User: The binder covers a mostly helical patch, mixing hydrophobic and positively charged side chains, on a bacterial thiamine phosphate synthase/TenI domain-containing protein.

Target: MMHINNLKKYYFINEFDYTHLINLNKNISFIWRNKDKETSIKTLIELRDFCKKNQRCFYISNDIKLARKLDADGVYISSSNKNLNLKTTTSKKKFRILGSAHNLKEIKIKELQKTEEIFLSPLFKKKTNQQLNIFRYLKLRATTKMNDISLGGINNKNLKKLNMIKPFGFAGISYFE

Starting minibinder: MKKVEEYPLDDYGMTQEIVDFLRREIPDEDDFDFMIYLNHEEGYTVDELYPILKAYKEEYGLN

The two are predicted to dock like this:
Amino acid sequence: MMHINNLKKYYFINEFDYTHLINLNKNISFIWRNKDKETSIKTLIELRDFCKKNQRCFYISNDIKLARKLDADGVYISSSNKNLNLKTTTSKKKFRILGSAHNLKEIKIKELQKTEEIFLSPLFKKKTNQQLNIFRYLKLRATTKMNDISLGGINNKNLKKLNMIKPFGFAGISYFE
Amino acid sequence: MKKVEEYPLDDYGMTQEIVDFLRREIPDEDDFDFMIYLNHEEGYTVDELYPILKAYKEEYGLN
């Protein structure tokens, strides 16, 4: 039987809210993802310093150079990032590469980018032609040996459905807010 | 992925009656084979397959 508390957990954030983040369980990792606006380097330094002081892991979306400058735990490569010339995928430091995919083509790209964990999305979000239901999720996961992270519309009402999937972990935004 | 004839039928509660039921409920041959794959190769019990069958039928409008 799968235990939700034993799953890896990733929280997508686009702001540094100290009061909120300090009250989260230490086993929750943060992924900085700001699709719509420029992020202040001052804010990212605050996140880095917070994570180092409070023994939390954090990842930067797409920008490997920035992730290394901040001494992040790694990078998260979005499904839309098809770049096969990412130069630092074989770092000597512990530096993890996370990636997301909606389909088999994107999974193969993420394998070429040397991702270690694959975020399969969107699982529970409606109104998209790329939605993975439970069955499509399981078929997609079967195409790769990467550990799977379930993503897309996960909340307290549907969390128990992860028992059908038995993923390595899950990720979200609202679930952690 | 193995065909259904290649799997031991007692794995995780799978019986011929259950195989026949799943065959009737899942018209697509590849999708049926995948349900058996989940049982045999990923260790899903029959009880765990029933919610997945329900999700499958809802997605493909099979009712």
């Amino acid at each position: 039987m799968m235990h939700i508390n034993n799953l890896k957990k990733y929280y997508f954030i686009n702001e540094f809210d100290y009061t909120h983040l300090i009250n989260l369980n230490k086993n929750i990792s943060f992924i900085w993802r700001n699709k719509d606006k420029e992020t202040s380097i001052k804010t990212l330094i605050e996140l880095r310093d917070f994570c180092k002081k409070n023994q939390r892991c954090f990842y930067i979306s797409n920008d490997i150079k920035l992730a290394r400058k901040l001494d992040a735990d790694g990078v998260y490569i979005s499904s839309s990032n098809k770049n096969l010339n990412l130069k630092t995928t074989t770092s000597k430091k512990k530096f993890r590469i996370l990636g997301s995919a909606h389909n088999l083509k994107e999974i193969k790209i993420k394998e070429l980018q040397k991702t270690e964990e694959i975020f399969l999305s969107p699982l529970f979000k409606k109104k998209t032609n790329q939605q993975l239901n439970i069955f499509r999720y399981l078929k997609l996961r079967a195409t790769t040996k990467m550990n799977d992270i379930s993503l897309g519309g996960i909340n307290n009402k549907n969390l128990k459905k992860l028992n059908m999937i038995k993923p390595f972990g899950f990720a979200g935004i609202s679930y952690f807010e | 992925m193995k065909k259904v004839e290649e799997y031991p039928l007692d794995d995780y509660g799978m019986t011929q009656e259950i195989v026949d039921f799943l065959r009737r409920e899942i018209p697509d041959e590849d999708d049926f084979d995948f349900m058996i794959y989940l049982n045999h190769e990923e260790g899903y019990t029959v009880d765990e397959l029933y919610p997945i069958l329900k999700a499958y039928k809802e997605e493909y409008g099979l009712n």

How do they fit together?

Reply: All structures and binding outcomes here are computed predictions, with nothing measured. Binder F34, M35, I52 and Y56 cover the target's hydrophobic F135 and L138. Around them, binder D31, E42, E48 and E59 form salt bridges with target K139, R141, K166 and R136, respectively. Each round alters the incumbent, the best design so far.

User: If the binder carries D31I+F34L, does binding get stronger?

Reply: No, it is predicted to weaken sharply. Isoleucine cannot keep D31's salt bridge to target K139, and leucine reshapes position 34, which lies against target F135, L138, K139 and A142. The variant has no reliable pose, so new contacts are unknown.

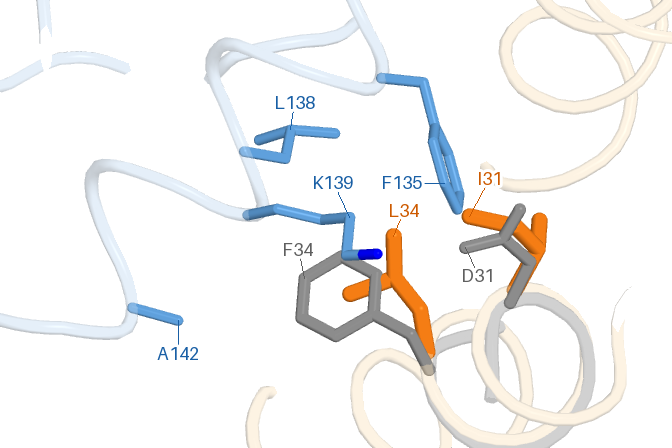
D31I+F34L on the incumbent's pose near F135, L138, K139 and A142, with old side chains gray, new ones orange and target residues blue. Dashes in these pictures mark polar contacts in a single prediction; a bond that most other predictions lack is treated as absent in the text.

User: Tell me whether F34Y+L38I+Y60K binds better or worse than the incumbent.

Reply: Far worse, by prediction. Tyrosine adds a hydroxyl beside the hydrophobic patch, while binder L38 and Y60 only graze target L138 and R136. Lysine might repel that arginine, but without a dependable structure the cause stays open.

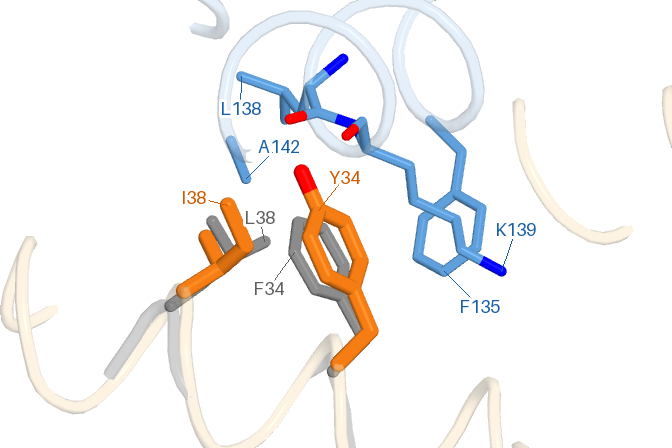
F34Y+L38I on the incumbent's pose, beside target F135, L138, K139 and A142.

User: Is it correct that Y37V+E48Q outperforms the incumbent?

Reply: Incorrect; it is predicted to underperform badly. Binder Y37 only brushes target A142, but E48 pairs with target K166. Neutral glutamine gives up that attraction, which may help explain why no convincing complex emerges.

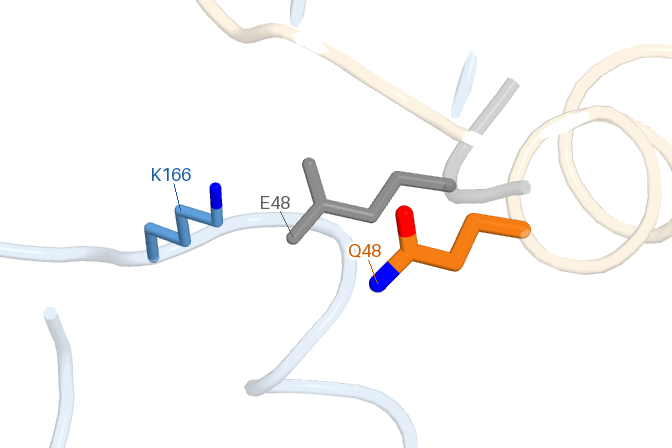
E48Q beside target K166.

User: Explain what P8N+F34V does to binding.

Reply: It greatly enhances predicted binding and becomes the incumbent. Binder loop position 8 makes no stable target contact before or after. V34 still meets target F135 and K139 but lets go of L138 and A142, and binder P51 loosens from target M164. Those losses don't explain the gain. A smaller side chain may let the helix settle better, though P8N could also contribute.

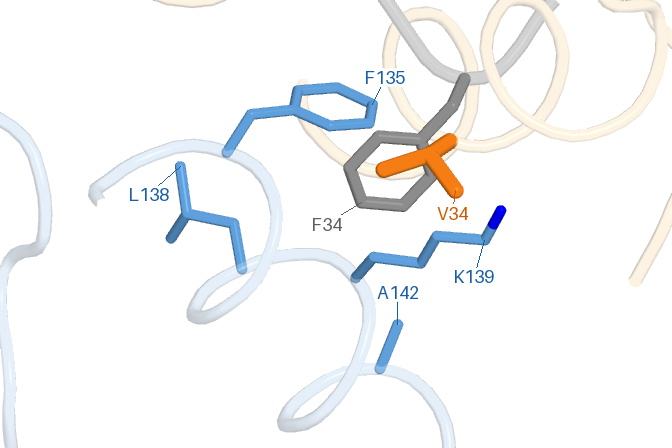
F34V beside target F135, L138, K139 and A142.

User: I only have budget for improvements. Does E42K+Y44Q+Y56L qualify?

Reply: It doesn't; predicted binding plunges, and the placement is uncertain. E42K reverses the charge facing target R141, and Y56L takes an aromatic ring away from target F135. Y44Q replaces a loop tyrosine that hydrogen-bonds to target R141 and the backbone of M164 and I165 while resting on K166. Glutamine may lack the reach.

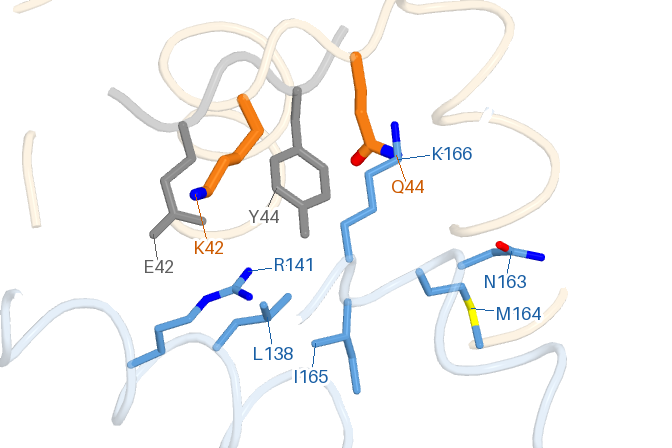
E42K+Y44Q near target R141, M164, I165 and K166.

User: How does D31I+E59A fare?

Reply: It fares much worse in the model, with no trustworthy pose. The bridge from binder D31 to target K139 is again forfeited, and alanine shortens E59, which rests on target N133. Losing two acids plausibly hurts against so positive a surface.

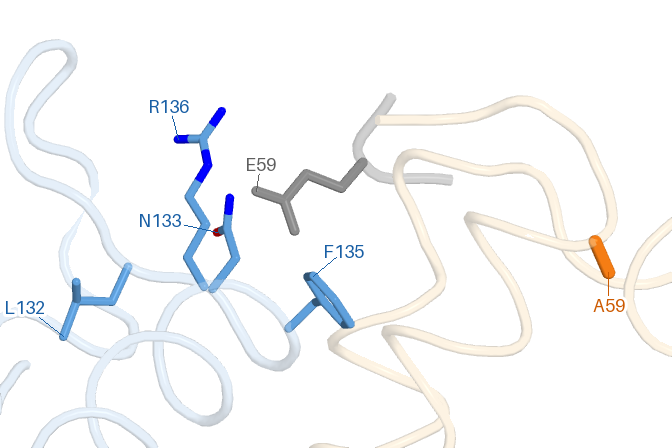
E59A on the incumbent's pose, near target N133, F135 and R136.

User: With E25Q+E42R, does binding get stronger?

Reply: No, it is expected to weaken greatly. Binder E25, in the first helix, has no lasting target contact, while E42R replaces the acid paired with target R141. The binder becomes less negative, but the pose is too uncertain to assign a cause.

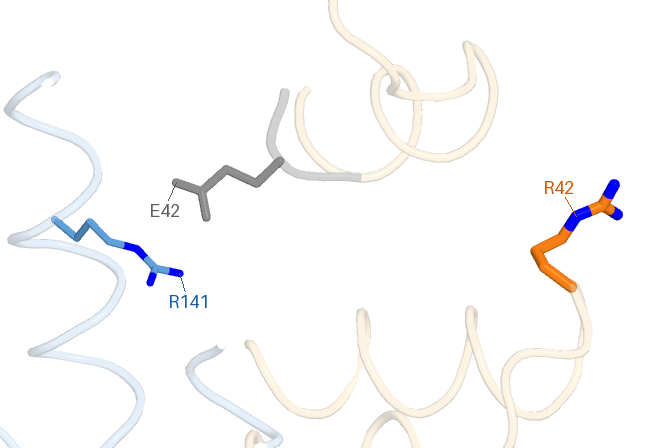
E42R on the incumbent's pose, beside target R141.

User: Does D30N+D31N+Y37E leave binding better or worse?

Reply: Much worse, as modelled, and without a settled pose. Binder D30 skims target K139 and D31 bridges to it; asparagines keep their shape but erase their charge. Glutamate also replaces Y37, which now packs against target A142, a nonpolar partner with little to offer an acid.

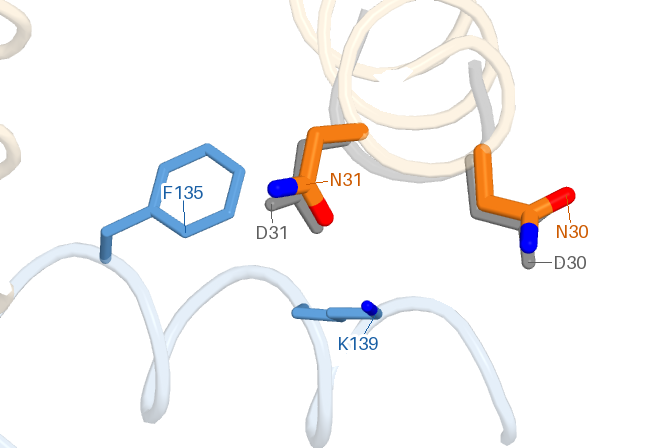
D30N+D31N on the incumbent's pose, near target F135 and K139.

User: Is it fair to say D30S+E42R+Y60R beats the incumbent?

Reply: No; it is predicted to fall far behind. The binder loses acids near target K139 and R141, and Y60, now hydrogen-bonded to target R136, becomes an arginine. The combined positive shift may be responsible, though no credible pose shows how.

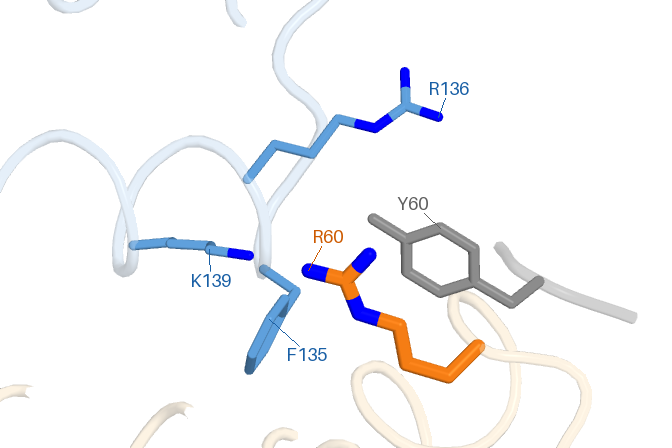
Y60R on the incumbent's pose, near target F135, R136 and K139.

User: What does Y37F+Y56V do to binding?

Reply: It severely impairs predicted binding, leaving the pose unresolved. Y37F only removes a hydroxyl from the ring on target A142, whereas Y56V removes the whole ring lying on target F135. Lost packing there is a reasonable guess, but neither substitution is tested alone.

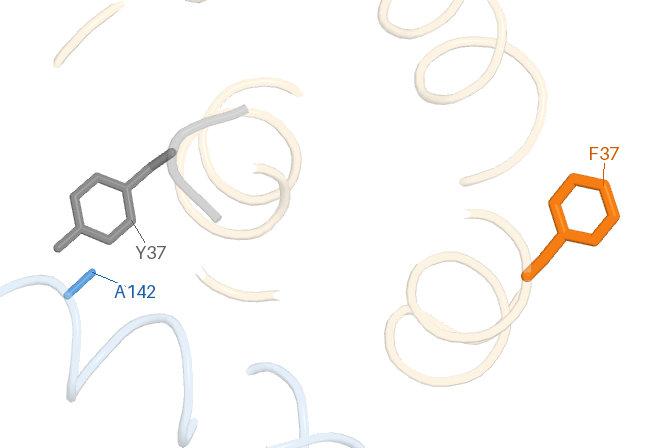
Y37F on the incumbent's pose, beside target A142.

User: Does Y44N+A55L earn a place in my budget?

Reply: It doesn't; computed binding drops steeply, with no dependable complex. Asparagine is probably too short for Y44's hydrogen bonds to target R141, M164 and I165. Leucine may also crowd target I134 and M164, which binder A55 just reaches.

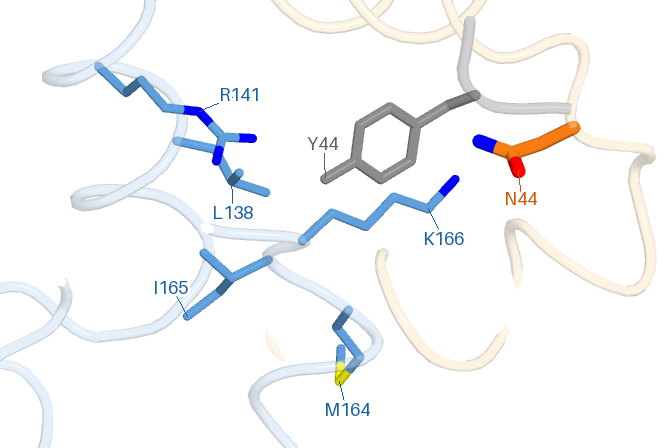
Y44N on the incumbent's pose, near target R141, M164, I165 and K166.

User: Briefly, how does D30S+E48Q compare with the incumbent?

Reply: It fares far worse in the prediction, which cannot place it reliably. Binder D30 has only marginal contact with target K139, but E48Q again removes the charge paired with target K166. The repeat suggests that this acid matters.

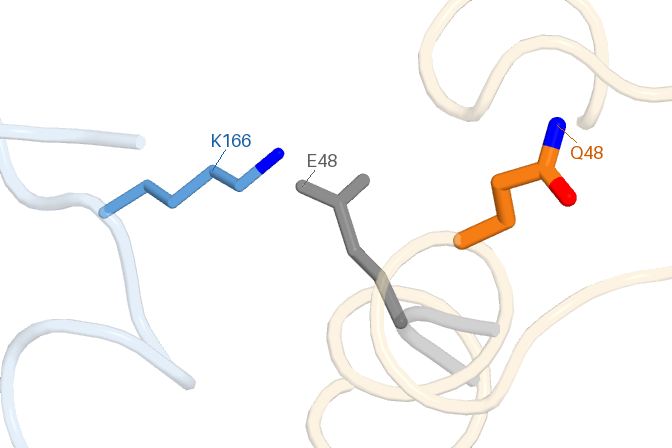
E48Q on the incumbent's pose, beside target K166.

User: Would D30E+D31Y+Y37I strengthen binding?

Reply: No, predicted binding weakens drastically, and no clear pose remains. D30E keeps an acid near target K139, yet apparently cannot make up for losing the D31 bridge, the Y37 ring on target A142, or both.

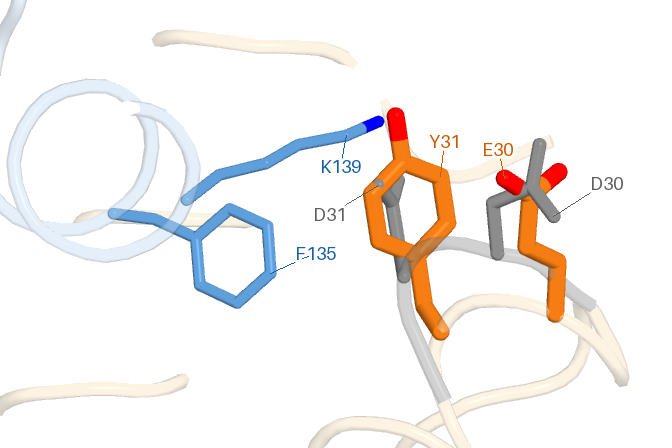
D30E+D31Y on the incumbent's pose, near target F135 and K139.

User: Tell me whether Y37K+E48K+P51F is better or worse.

Reply: Far worse, the model says, with the placement in doubt. Lysines replace the ring on target A142 and the acid paired with target K166, inviting repulsion. Phenylalanine also adds bulk where binder P51 grazes target M164.

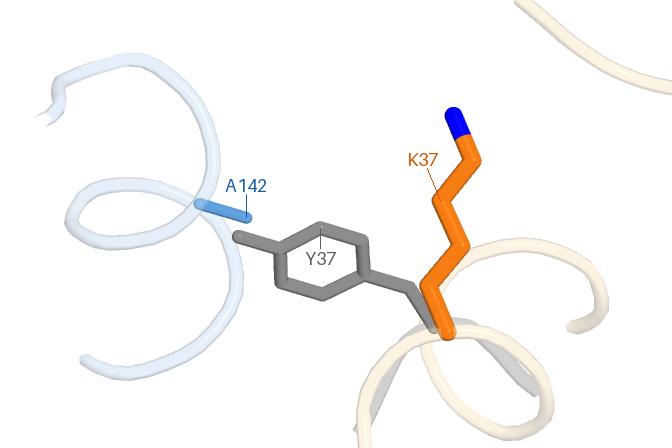
Y37K on the incumbent's pose, beside target A142.

User: Is it correct that H40F+E42R+E48D outperforms the incumbent?

Reply: Correct; it is predicted to bind better and becomes the incumbent. Binder position 40 has no stable target contact either way, and the shorter D48 keeps the bridge to target K166. R42 trades its bridge for packing against target R141, despite their like charges; arginines can stack their flat ends. Binder P51, A55 and E59 gain packing on target M164, I134 and F135, respectively, while Y60 loses its hydrogen bond to R136. No single substitution can be credited, and the earlier E42R results suggest that context matters.

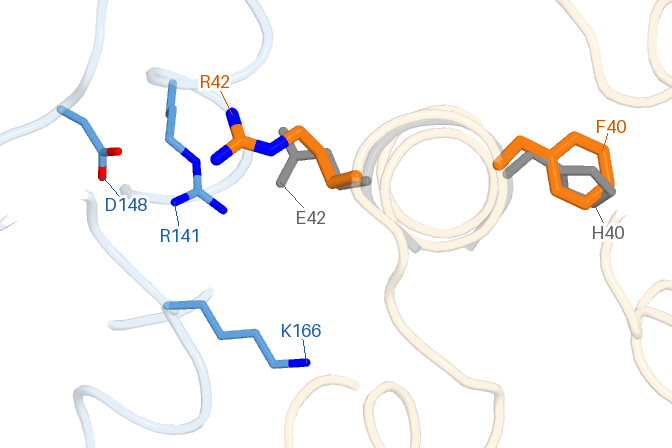
H40F+E42R near target R141, D148 and K166.

User: Explain the effect of D30Y+D48E+A55G.

Reply: It impairs predicted binding. Binder Y30 gains packing on target K139 and E48 keeps the K166 bridge, but G55 loses target I134 and P51 slips off M164. Binder E59 gains a hydrogen bond to target N133 and a bridge to R136, while losing its N133 packing and its bond to the I134 backbone. Lost packing may outweigh the gains, and glycine also tends to loosen helices.

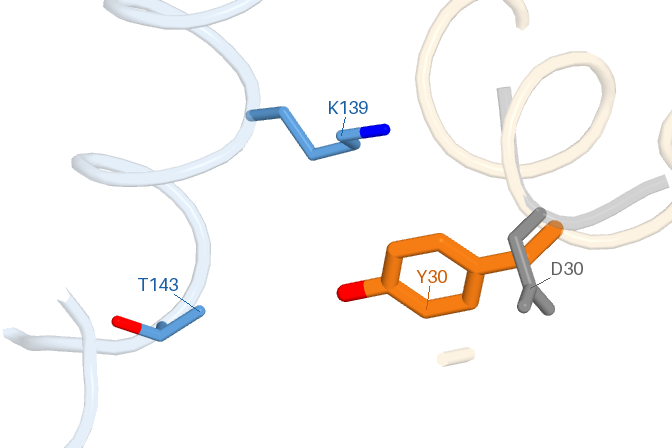
D30Y near target K139 and T143.

User: On the same budget, does Y37L+Y56F+E59D qualify?

Reply: It doesn't; expected binding falls sharply, without a reliable pose. Binder E59 packs on target N133 and F135 and hydrogen-bonds to the I134 and F135 backbone, which aspartate may not reach. The tyrosines on target A142 and F135 change too, obscuring the cause.

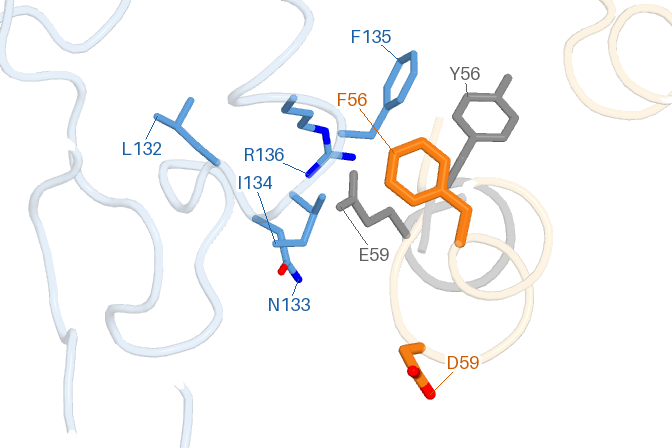
Y56F+E59D on the incumbent's pose, near target N133, I134, F135 and R136.

User: How does Y37L+A55L+Y56F fare?

Reply: It fares much worse by prediction, with no firm pose even though binder E59 is kept. Leucine at 55 may crowd target I134, or the shared Y37L+Y56F may disturb packing on target A142 and F135.

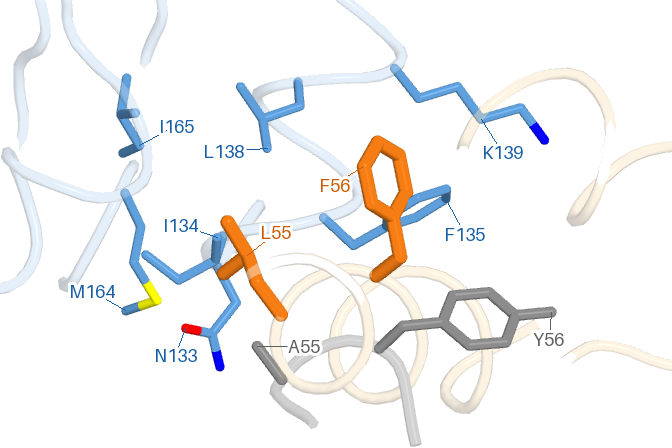
A55L+Y56F on the incumbent's pose, near target I134, F135, L138 and M164.

User: Which design is best overall, and what does this target want?

Reply: The best carries P8N+F34V+H40F+E42R+E48D. It has a confidently modelled interface and far better predicted binding than the start.

Final sequence: MKKVEEYNLDDYGMTQEIVDFLRREIPDEDDFDVMIYLNFERGYTVDDLYPILKAYKEEYGLN

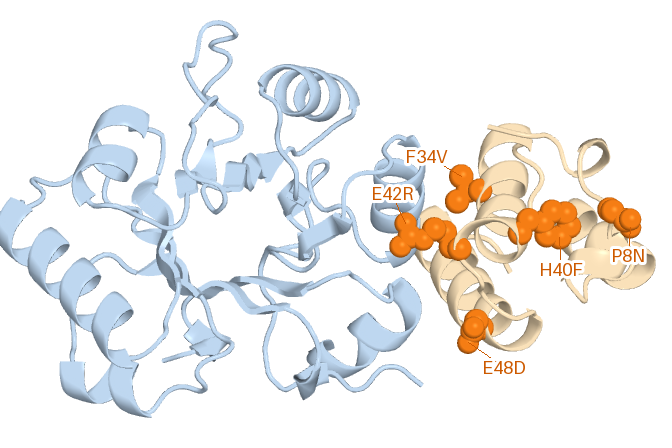
The final complex, with the target pale blue, the binder pale orange and side chains differing from the start as orange spheres.

The predictions favor a hydrophobic center: binder V34, M35 and Y56 on target F135, L38 and I52 on L138, a small A55 on I134, P51 on M164 and Y37 on A142. Around it, they favor binder D31 for target K139, an acid at 48 for K166, E59 for the I134 and F135 backbone, and Y44 for R141 and the M164 and I165 backbone. Binder position 42 can take glutamate or, alongside H40F+E48D, arginine.

Since substitutions always come in groups, the cautions are inferences: avoid removing the charge at binder 31 or 48, shortening 44 or 59, resizing 55, or replacing the tyrosines at 37 and 56.